Minibinder design against a Leifsonia phage-related protein

The target is a phage-related protein from Leifsonia, and the sequence used may be one domain of it. The site spans a helical face and the neighboring strands and loops. No assay stands behind this work: all structures and effects on binding are model predictions.

Target sequence: MRTDAVFTASILIPLARDPLSLNLRLHWRTVAKHTKIWREFAATQAARFPHLGCCTVTLTWHVLDRRRRDADNLFRLCKALCDGLVDAGVTLDDTPHLMDKHCRILVEDRRLHPSAWMTLTIEQVPA

Starting binder, 66 residues: MDEEDIKIFKAAIERLKEEAPDVLSKKYREKLFESMANLIKILDREEAIELLKQQYEQIINAKKHQ

Predicted starting complex, target first:
Amino acid sequence: MRTDAVFTASILIPLARDPLSLNLRLHWRTVAKHTKIWREFAATQAARFPHLGCCTVTLTWHVLDRRRRDADNLFRLCKALCDGLVDAGVTLDDTPHLMDKHCRILVEDRRLHPSAWMTLTIEQVPA
Amino acid sequence: MDEEDIKIFKAAIERLKEEAPDVLSKKYREKLFESMANLIKILDREEAIELLKQQYEQIINAKKHQ
């Protein structure tokens, strides 16, 4: 049985903390500035990715302690990054049937990692 | 980051632009380096270092496959 390989990729998001976190009280101009910057960054990183039909996209915040955090607060950053993927042509739109978006938090071993970071993982969903 | 750090990172970005391989389209190069210039204005020092390191590795890999 032959199976076609599915596309996967990971983009380093060089952020120790979420500047667009929903728990921050941000002026709309700040939200717009950061949204544009991260959208454009994601688009450049995905510029040579193939066109996918459907995909799953996960924003992971790699943290170094077990302090209480709500992964839902990452959604504004996740949305900006996913809009960048659409701008690059990864999918036609970010609607749920084309792009299944997830945010998660993963506790990492601080002895191995000097600082927190983020990754954006893209996995093609076969038809 | 302060104004002096931003100047240092802008100079590093200019050097990366000079090393970028011809295989990258002119439009893509312009967008990439514009995006980097905007990012260093909002990143802290360690975040900006990781950005530059990541982009340098991508450029070197593109050269190897040219």

The binder's second helix lies along target His34, Ile37, Trp38 and Phe41, while its third reaches target Leu12, Pro14 and Gln45. All mutations are in the binder, and each design is built on the best design so far.

The first design combines Leu24Gly and Leu39Met. Loop residue Leu24 grazes target Arg48, and Leu39, in the second helix, rests against target Ile37, Trp38 and Phe41. Relative to the start, predicted binding deteriorates sharply. Met39 trades target Ile37 for Pro14, binder Leu51 loses target Phe41, and binder Gln55 loses its hydrogen bond to target Gln45. A longer methionine or a more flexible loop may unsettle the fit.

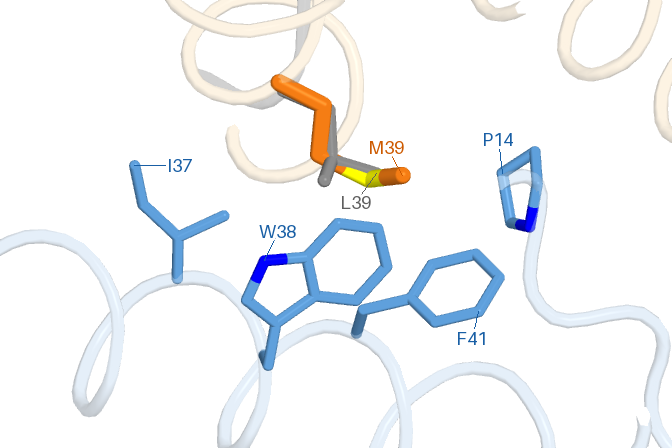
Leu39Met beside target Pro14, Ile37, Trp38 and Phe41, with the old side chain gray, the new one orange and target residues blue. The close-ups each come from a single predicted structure, whose polar contacts are dashed; the description keeps to bonds found in a majority of the models.

Next come Ser35Pro and Glu47Ser. Ser35, in the second helix, brushes target Glu40, Phe41 and Thr44. Glu47, in the third, touches target Pro14 and Leu15 and hydrogen-bonds to the Ala16 backbone. This variant is predicted to underperform the start by far, with no reliable placement on the target. Proline may disrupt the helix, and serine may not replace the acidic group.

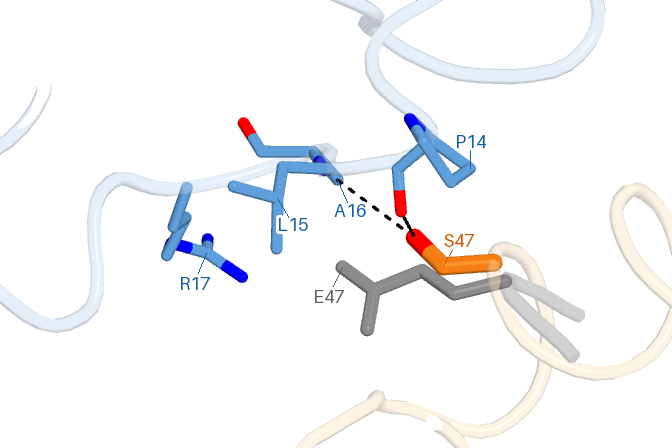
Glu47Ser near target Pro14, Leu15, Ala16 and Arg17.

Glu50Asp and Leu51Arg alter the third helix, where Glu50 skims target Leu12 and Pro14, and Leu51 nestles against target Pro14 and Phe41. Carrying both, the binder is severely impaired in predicted binding, and its position is uncertain. Burying arginine's charge against those nonpolar rings is a likely cost.

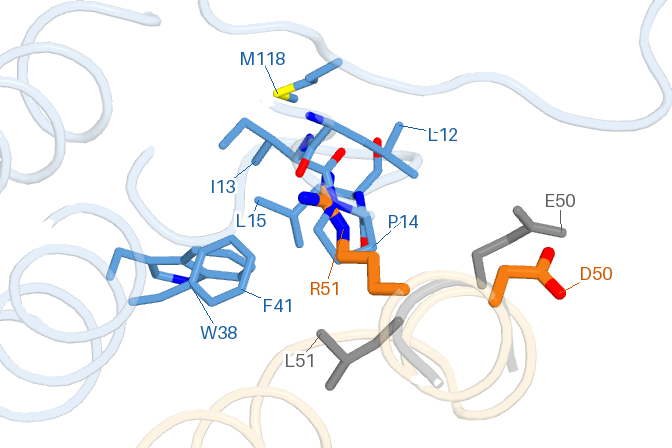
Leu51Arg and Glu50Asp, overlaid on the earlier pose, near target Leu12, Pro14 and Phe41.

Glu47Trp and Gln55Leu replace the third-helix residues that hydrogen-bond to target Ala16 and Gln45. Computed binding deteriorates greatly against the start, and no dependable complex emerges. Neither new side chain can accept a hydrogen bond, which may explain the loss.

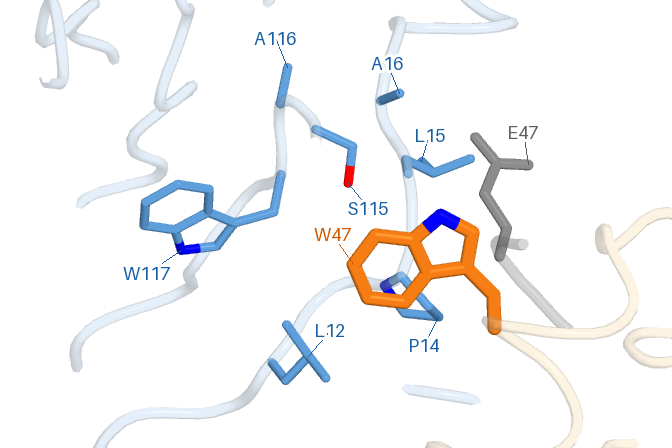
Glu47Trp near target Pro14, Leu15, Ala16 and Trp117.

Asp44Phe changes a loop residue with no steady target contact, and Glu47Asn changes the partner of target Ala16. The variant's modelled binding falls far short of the starting design's, with no settled pose. Both remove negative charge near target Arg17, possibly weakening an attraction.

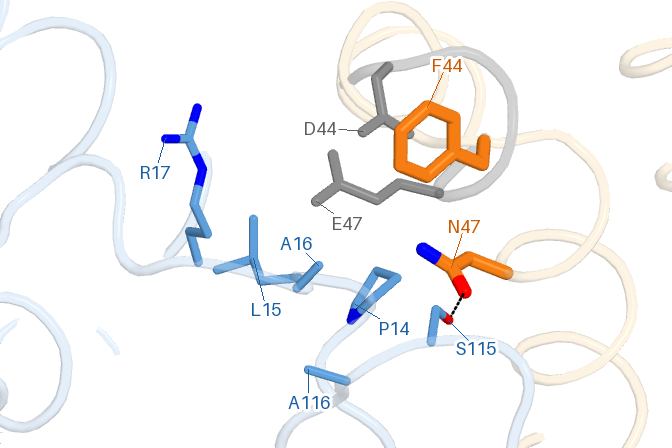
Glu47Asn and Asp44Phe near target Leu15, Ala16 and Arg17.

Tyr28His alters a second-helix contact with target Ala47, and Leu43Tyr a loop contact with target Trp38. With these, the binder is heavily impaired in predicted binding and cannot be placed with confidence. Tyrosine may fit poorly in the leucine's space, though His28 could contribute.

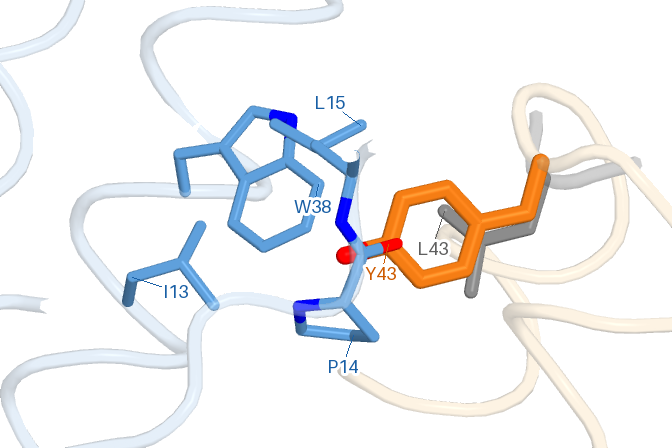
Leu43Tyr, overlaid on the earlier pose, near target Pro14, Leu15 and Trp38.

Glu50Met and Lys64Arg both lie in the third helix. Glu50 only skims target Leu12 and Pro14, and Lys64 has no steady partner. Predicted binding improves, making this the best design so far, and both mutations carry forward. Met50 settles against target Pro14, and binder Asp44 gains a salt bridge to target Arg17. Methionine plausibly suits the nonpolar proline ring better than glutamate. Arg64 makes no steady contact, but neither mutation is tested alone.

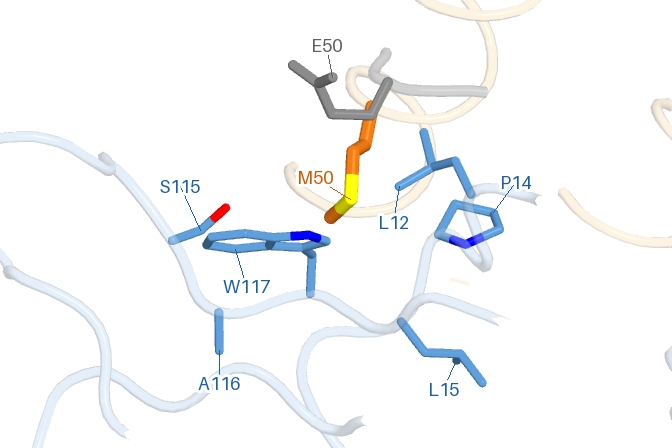
Glu50Met near target Leu12, Pro14 and Trp117.

Leu43Phe and Gln55Glu change the partners of target Trp38 and Gln45. This variant is expected to underperform the best design so far by a wide margin, and its docking is unresolved. The rigid ring may fit badly beside target Trp38, while glutamate gives up glutamine's ability to donate a hydrogen bond.

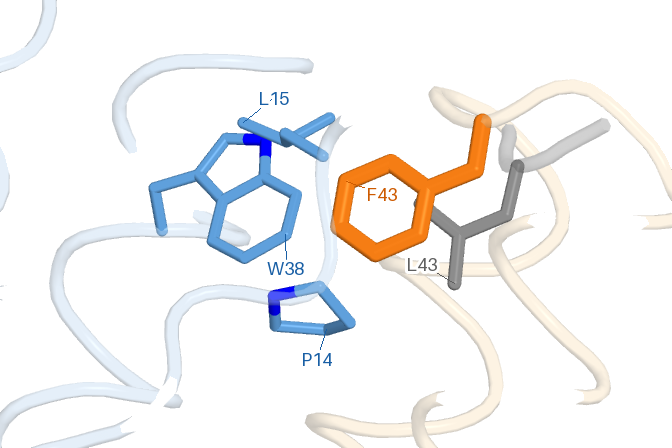
Leu43Phe, overlaid on the earlier pose, near target Pro14, Leu15 and Trp38.

Ile42Leu and Leu43Glu sit where the second helix runs into a loop. Ile42 lies against target His34, Ile37 and Trp38, and Leu43 shares that tryptophan. Carrying the pair, the binder is much weaker in computed binding, without a trustworthy pose. Glutamate probably makes a poor cover for the aromatic ring, and the effect of Leu42 cannot be separated out.

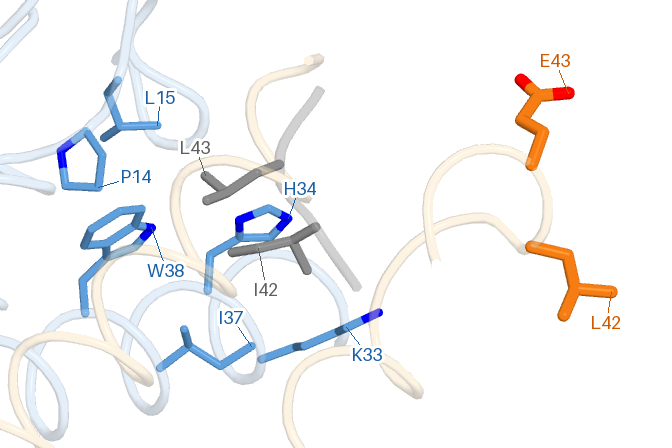
Ile42Leu and Leu43Glu, overlaid on the earlier pose, near target His34, Ile37 and Trp38.

Leu24Phe enlarges the residue grazing target Arg48, and Leu51Asn makes the contact with target Pro14 and Phe41 polar. Predicted binding deteriorates steeply, leaving the arrangement of the chains in doubt. Asparagine would plausibly lose leucine's hydrophobic contact and leave an amide without partners.

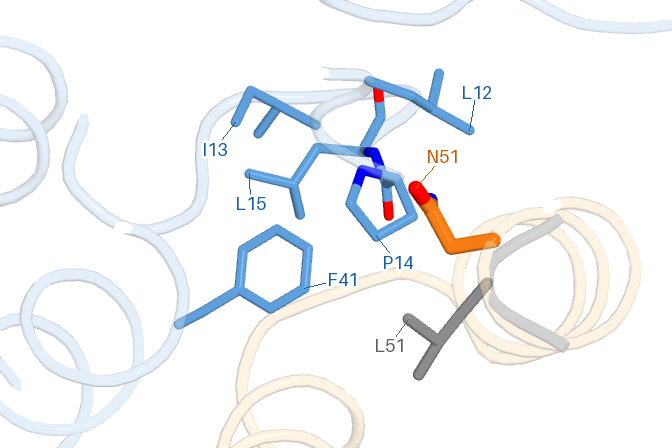
Leu51Asn, overlaid on the earlier pose, near target Leu12, Pro14 and Phe41.

Asp44Asn neutralizes the salt-bridge partner of target Arg17, and Glu47Asp shortens the acid lying along target Pro14, Leu15 and Ala16. The variant's predicted binding roughly parallels the best design so far, and neither mutation is kept. The salt bridge disappears, but Asp47 still touches target Pro14 and Leu15 and bonds to the Ala16 backbone. This suggests that the bridge is dispensable and that either acid can serve at binder position 47.

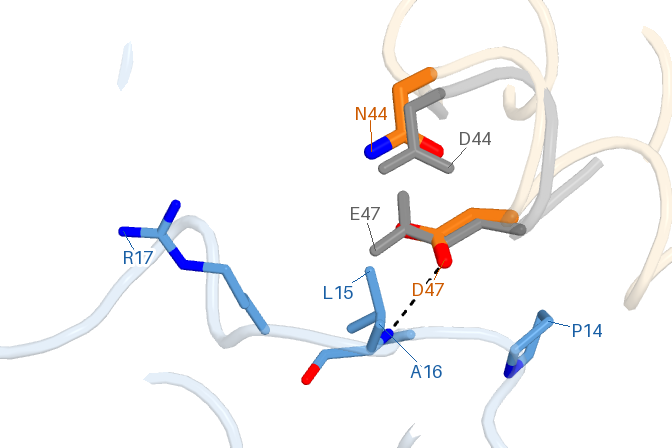
Glu47Asp and Asp44Asn near target Pro14, Leu15, Ala16 and Arg17.

Leu43Phe returns, now with Gln55Ala, again changing the contacts with target Trp38 and Gln45. The binder is greatly impaired in modelled binding and finds no convincing placement. Phenylalanine is the common suspect, but alanine also removes the side chain's capacity to hydrogen-bond.

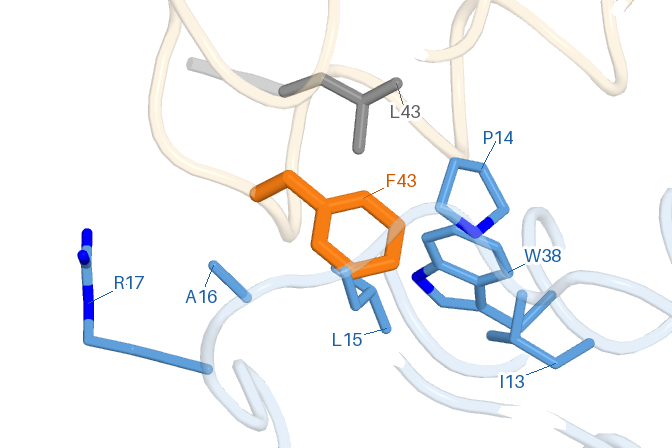
Leu43Phe, overlaid on the earlier pose, near target Leu15, Arg17 and Trp38.

Tyr28Arg and Leu43Tyr replace the residues resting on target Ala47 and Trp38. Predicted binding deteriorates drastically, and the model cannot fix the binder's position. The repeated result with aromatic rings at binder position 43 suggests a shape restriction, although a second mutation always accompanies them.

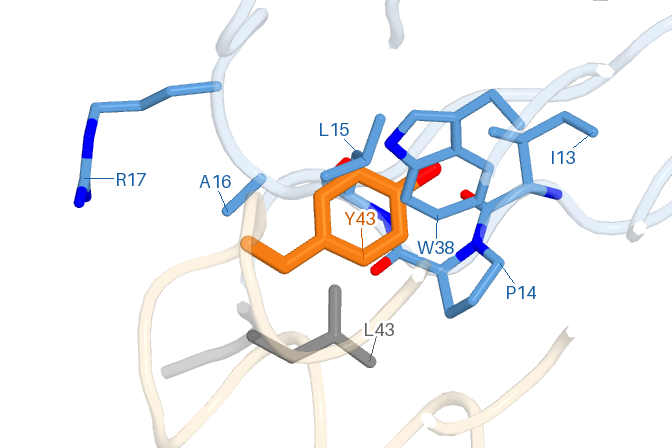
Leu43Tyr, overlaid on the earlier pose, near target Pro14, Leu15 and Trp38.

Leu24Ile and Leu51Ile reshape the light contact with target Arg48 and the closer one with target Pro14 and Phe41. This variant is predicted to underperform the best design so far, though less severely. Both isoleucines keep those contacts, and binder Tyr28 and Ser35 gain target Arg48 and Thr44, respectively. However, binder Asn38 leaves target Ile37, and the hydrogen bond to target Gln45 is lost. Branching closer to the backbone may shift how the helices sit.

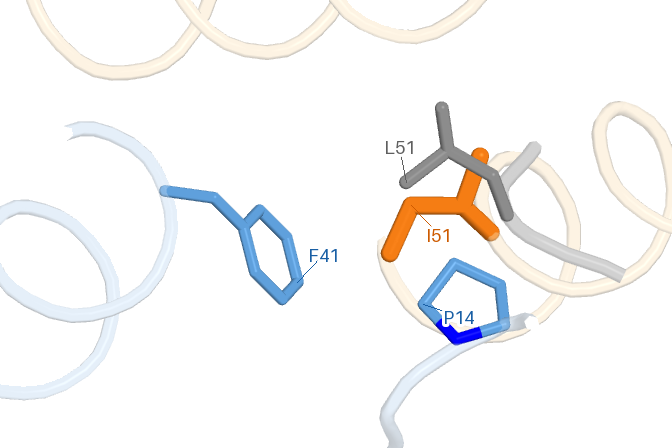
Leu51Ile beside target Pro14 and Phe41.

Asn38Tyr changes a second-helix residue touching target Ile37, and Glu47Tyr replaces the acid bonded to target Ala16. With both tyrosines, the binder is far poorer in expected binding, and its orientation is uncertain. Losing the acid fits the earlier pattern, though added bulk at either position could matter.

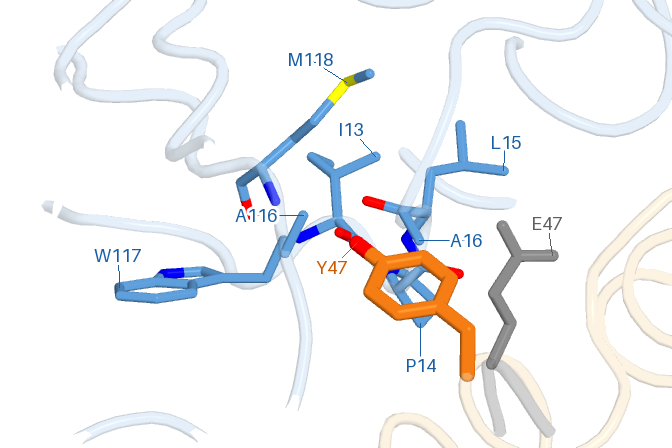
Glu47Tyr, overlaid on the earlier pose, near target Pro14, Leu15, Ala16 and Trp117.

Gln54Tyr and His65Asn are in the third helix, where Gln54 meets target Leu12 and His65 has no steady partner. Predicted binding persists about unchanged, and the pair is not adopted. Tyr54 keeps the contact with target Leu12, Asn65 remains unengaged, and binder Asn38 loses target Ile37. There appears to be room for a ring here, without evident benefit.

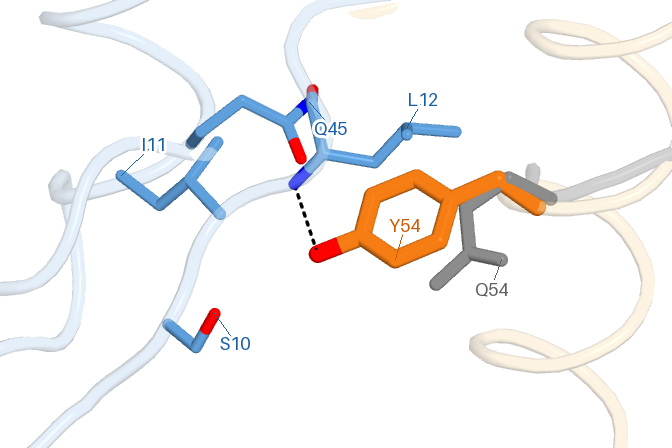
Gln54Tyr near target Ser10, Ile11, Leu12 and Gln45.

Tyr28Gln is paired with Gln54Tyr, altering the contacts with target Ala47 and Leu12. The variant's computed binding outperforms the best design so far, and both mutations carry forward. Each new residue keeps its partner, and binder Val23 gains contact with target Arg48. Since Tyr54 brought no gain alongside Asn65, the slimmer Gln28 may be helping the nearby loop approach, but the two could also act together.

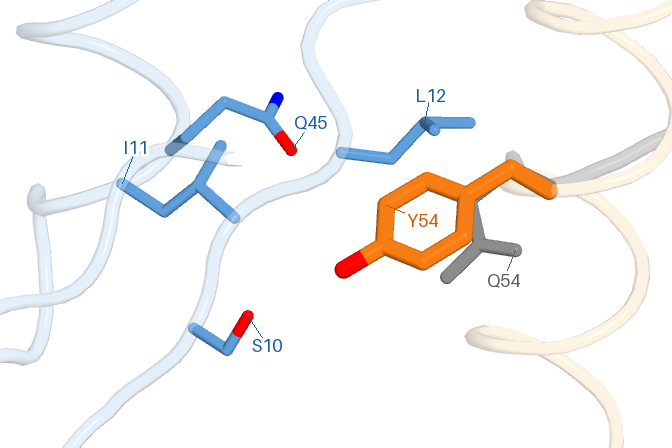
Gln54Tyr beside target Leu12, with Ser10, Ile11 and Gln45 also drawn.

Glu47Lys reverses the charge beside target Pro14, Leu15 and Ala16, and Leu51Ile changes the partner of target Pro14 and Phe41. Carrying these, the binder is severely impaired in predicted binding and has no credible pose. Ile51 allowed a pose earlier, so suspicion falls mainly on lysine, which cannot accept the backbone hydrogen bond and may repel target Arg17.

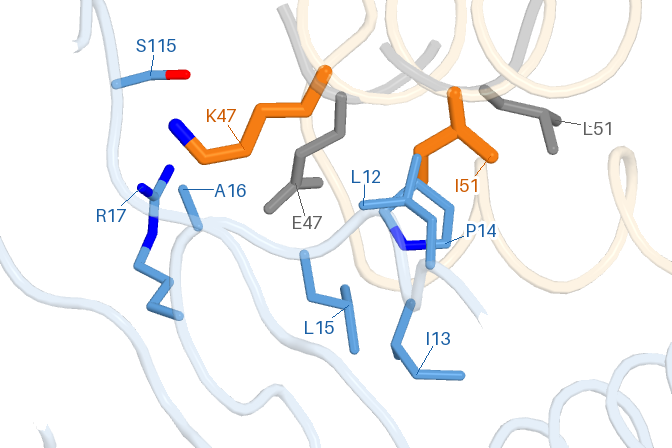
Glu47Lys and Leu51Ile, overlaid on the earlier pose, near target Pro14, Ala16 and Arg17.

The best design overall carries Tyr28Gln, Glu50Met, Gln54Tyr and Lys64Arg. It is predicted to bind better than the start, with a confidently modelled interface.

Final binder: MDEEDIKIFKAAIERLKEEAPDVLSKKQREKLFESMANLIKILDREEAIMLLKYQYEQIINAKRHQ

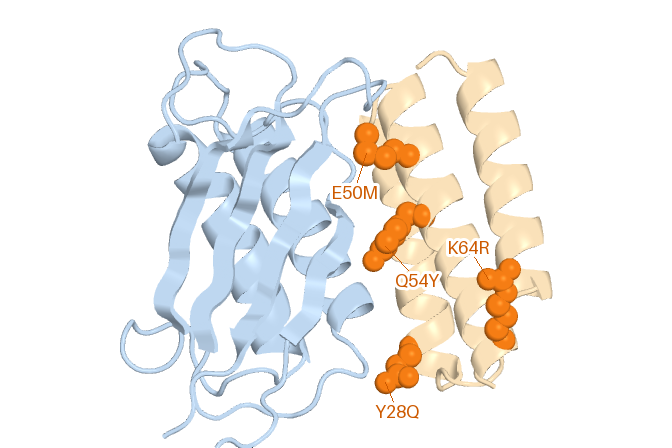
The final complex, with the target pale blue, the binder pale orange and side chains that differ from the start as orange spheres.

The predictions favor an aliphatic center: binder Leu39, Ile42, Leu43 and Leu51 covering target Ile37, Trp38, Phe41 and Pro14. Beside it, they favor glutamate or aspartate at binder position 47 for the target's Ala16 backbone, and Gln55 for target Gln45. The predicted gains come at the edges, with Met50 against target Pro14, Tyr54 against target Leu12, and Gln28 against target Ala47. The salt bridge to target Arg17 appears optional.

In the binder, the predictions argue against aromatic or acidic residues at 43, polar or charged residues at 51 and, less strongly, isoleucine there. They also disfavor losing the acid at 47, replacing Gln55, or putting proline in the second helix. Every design changes a pair of residues, so each of these preferences remains an inference.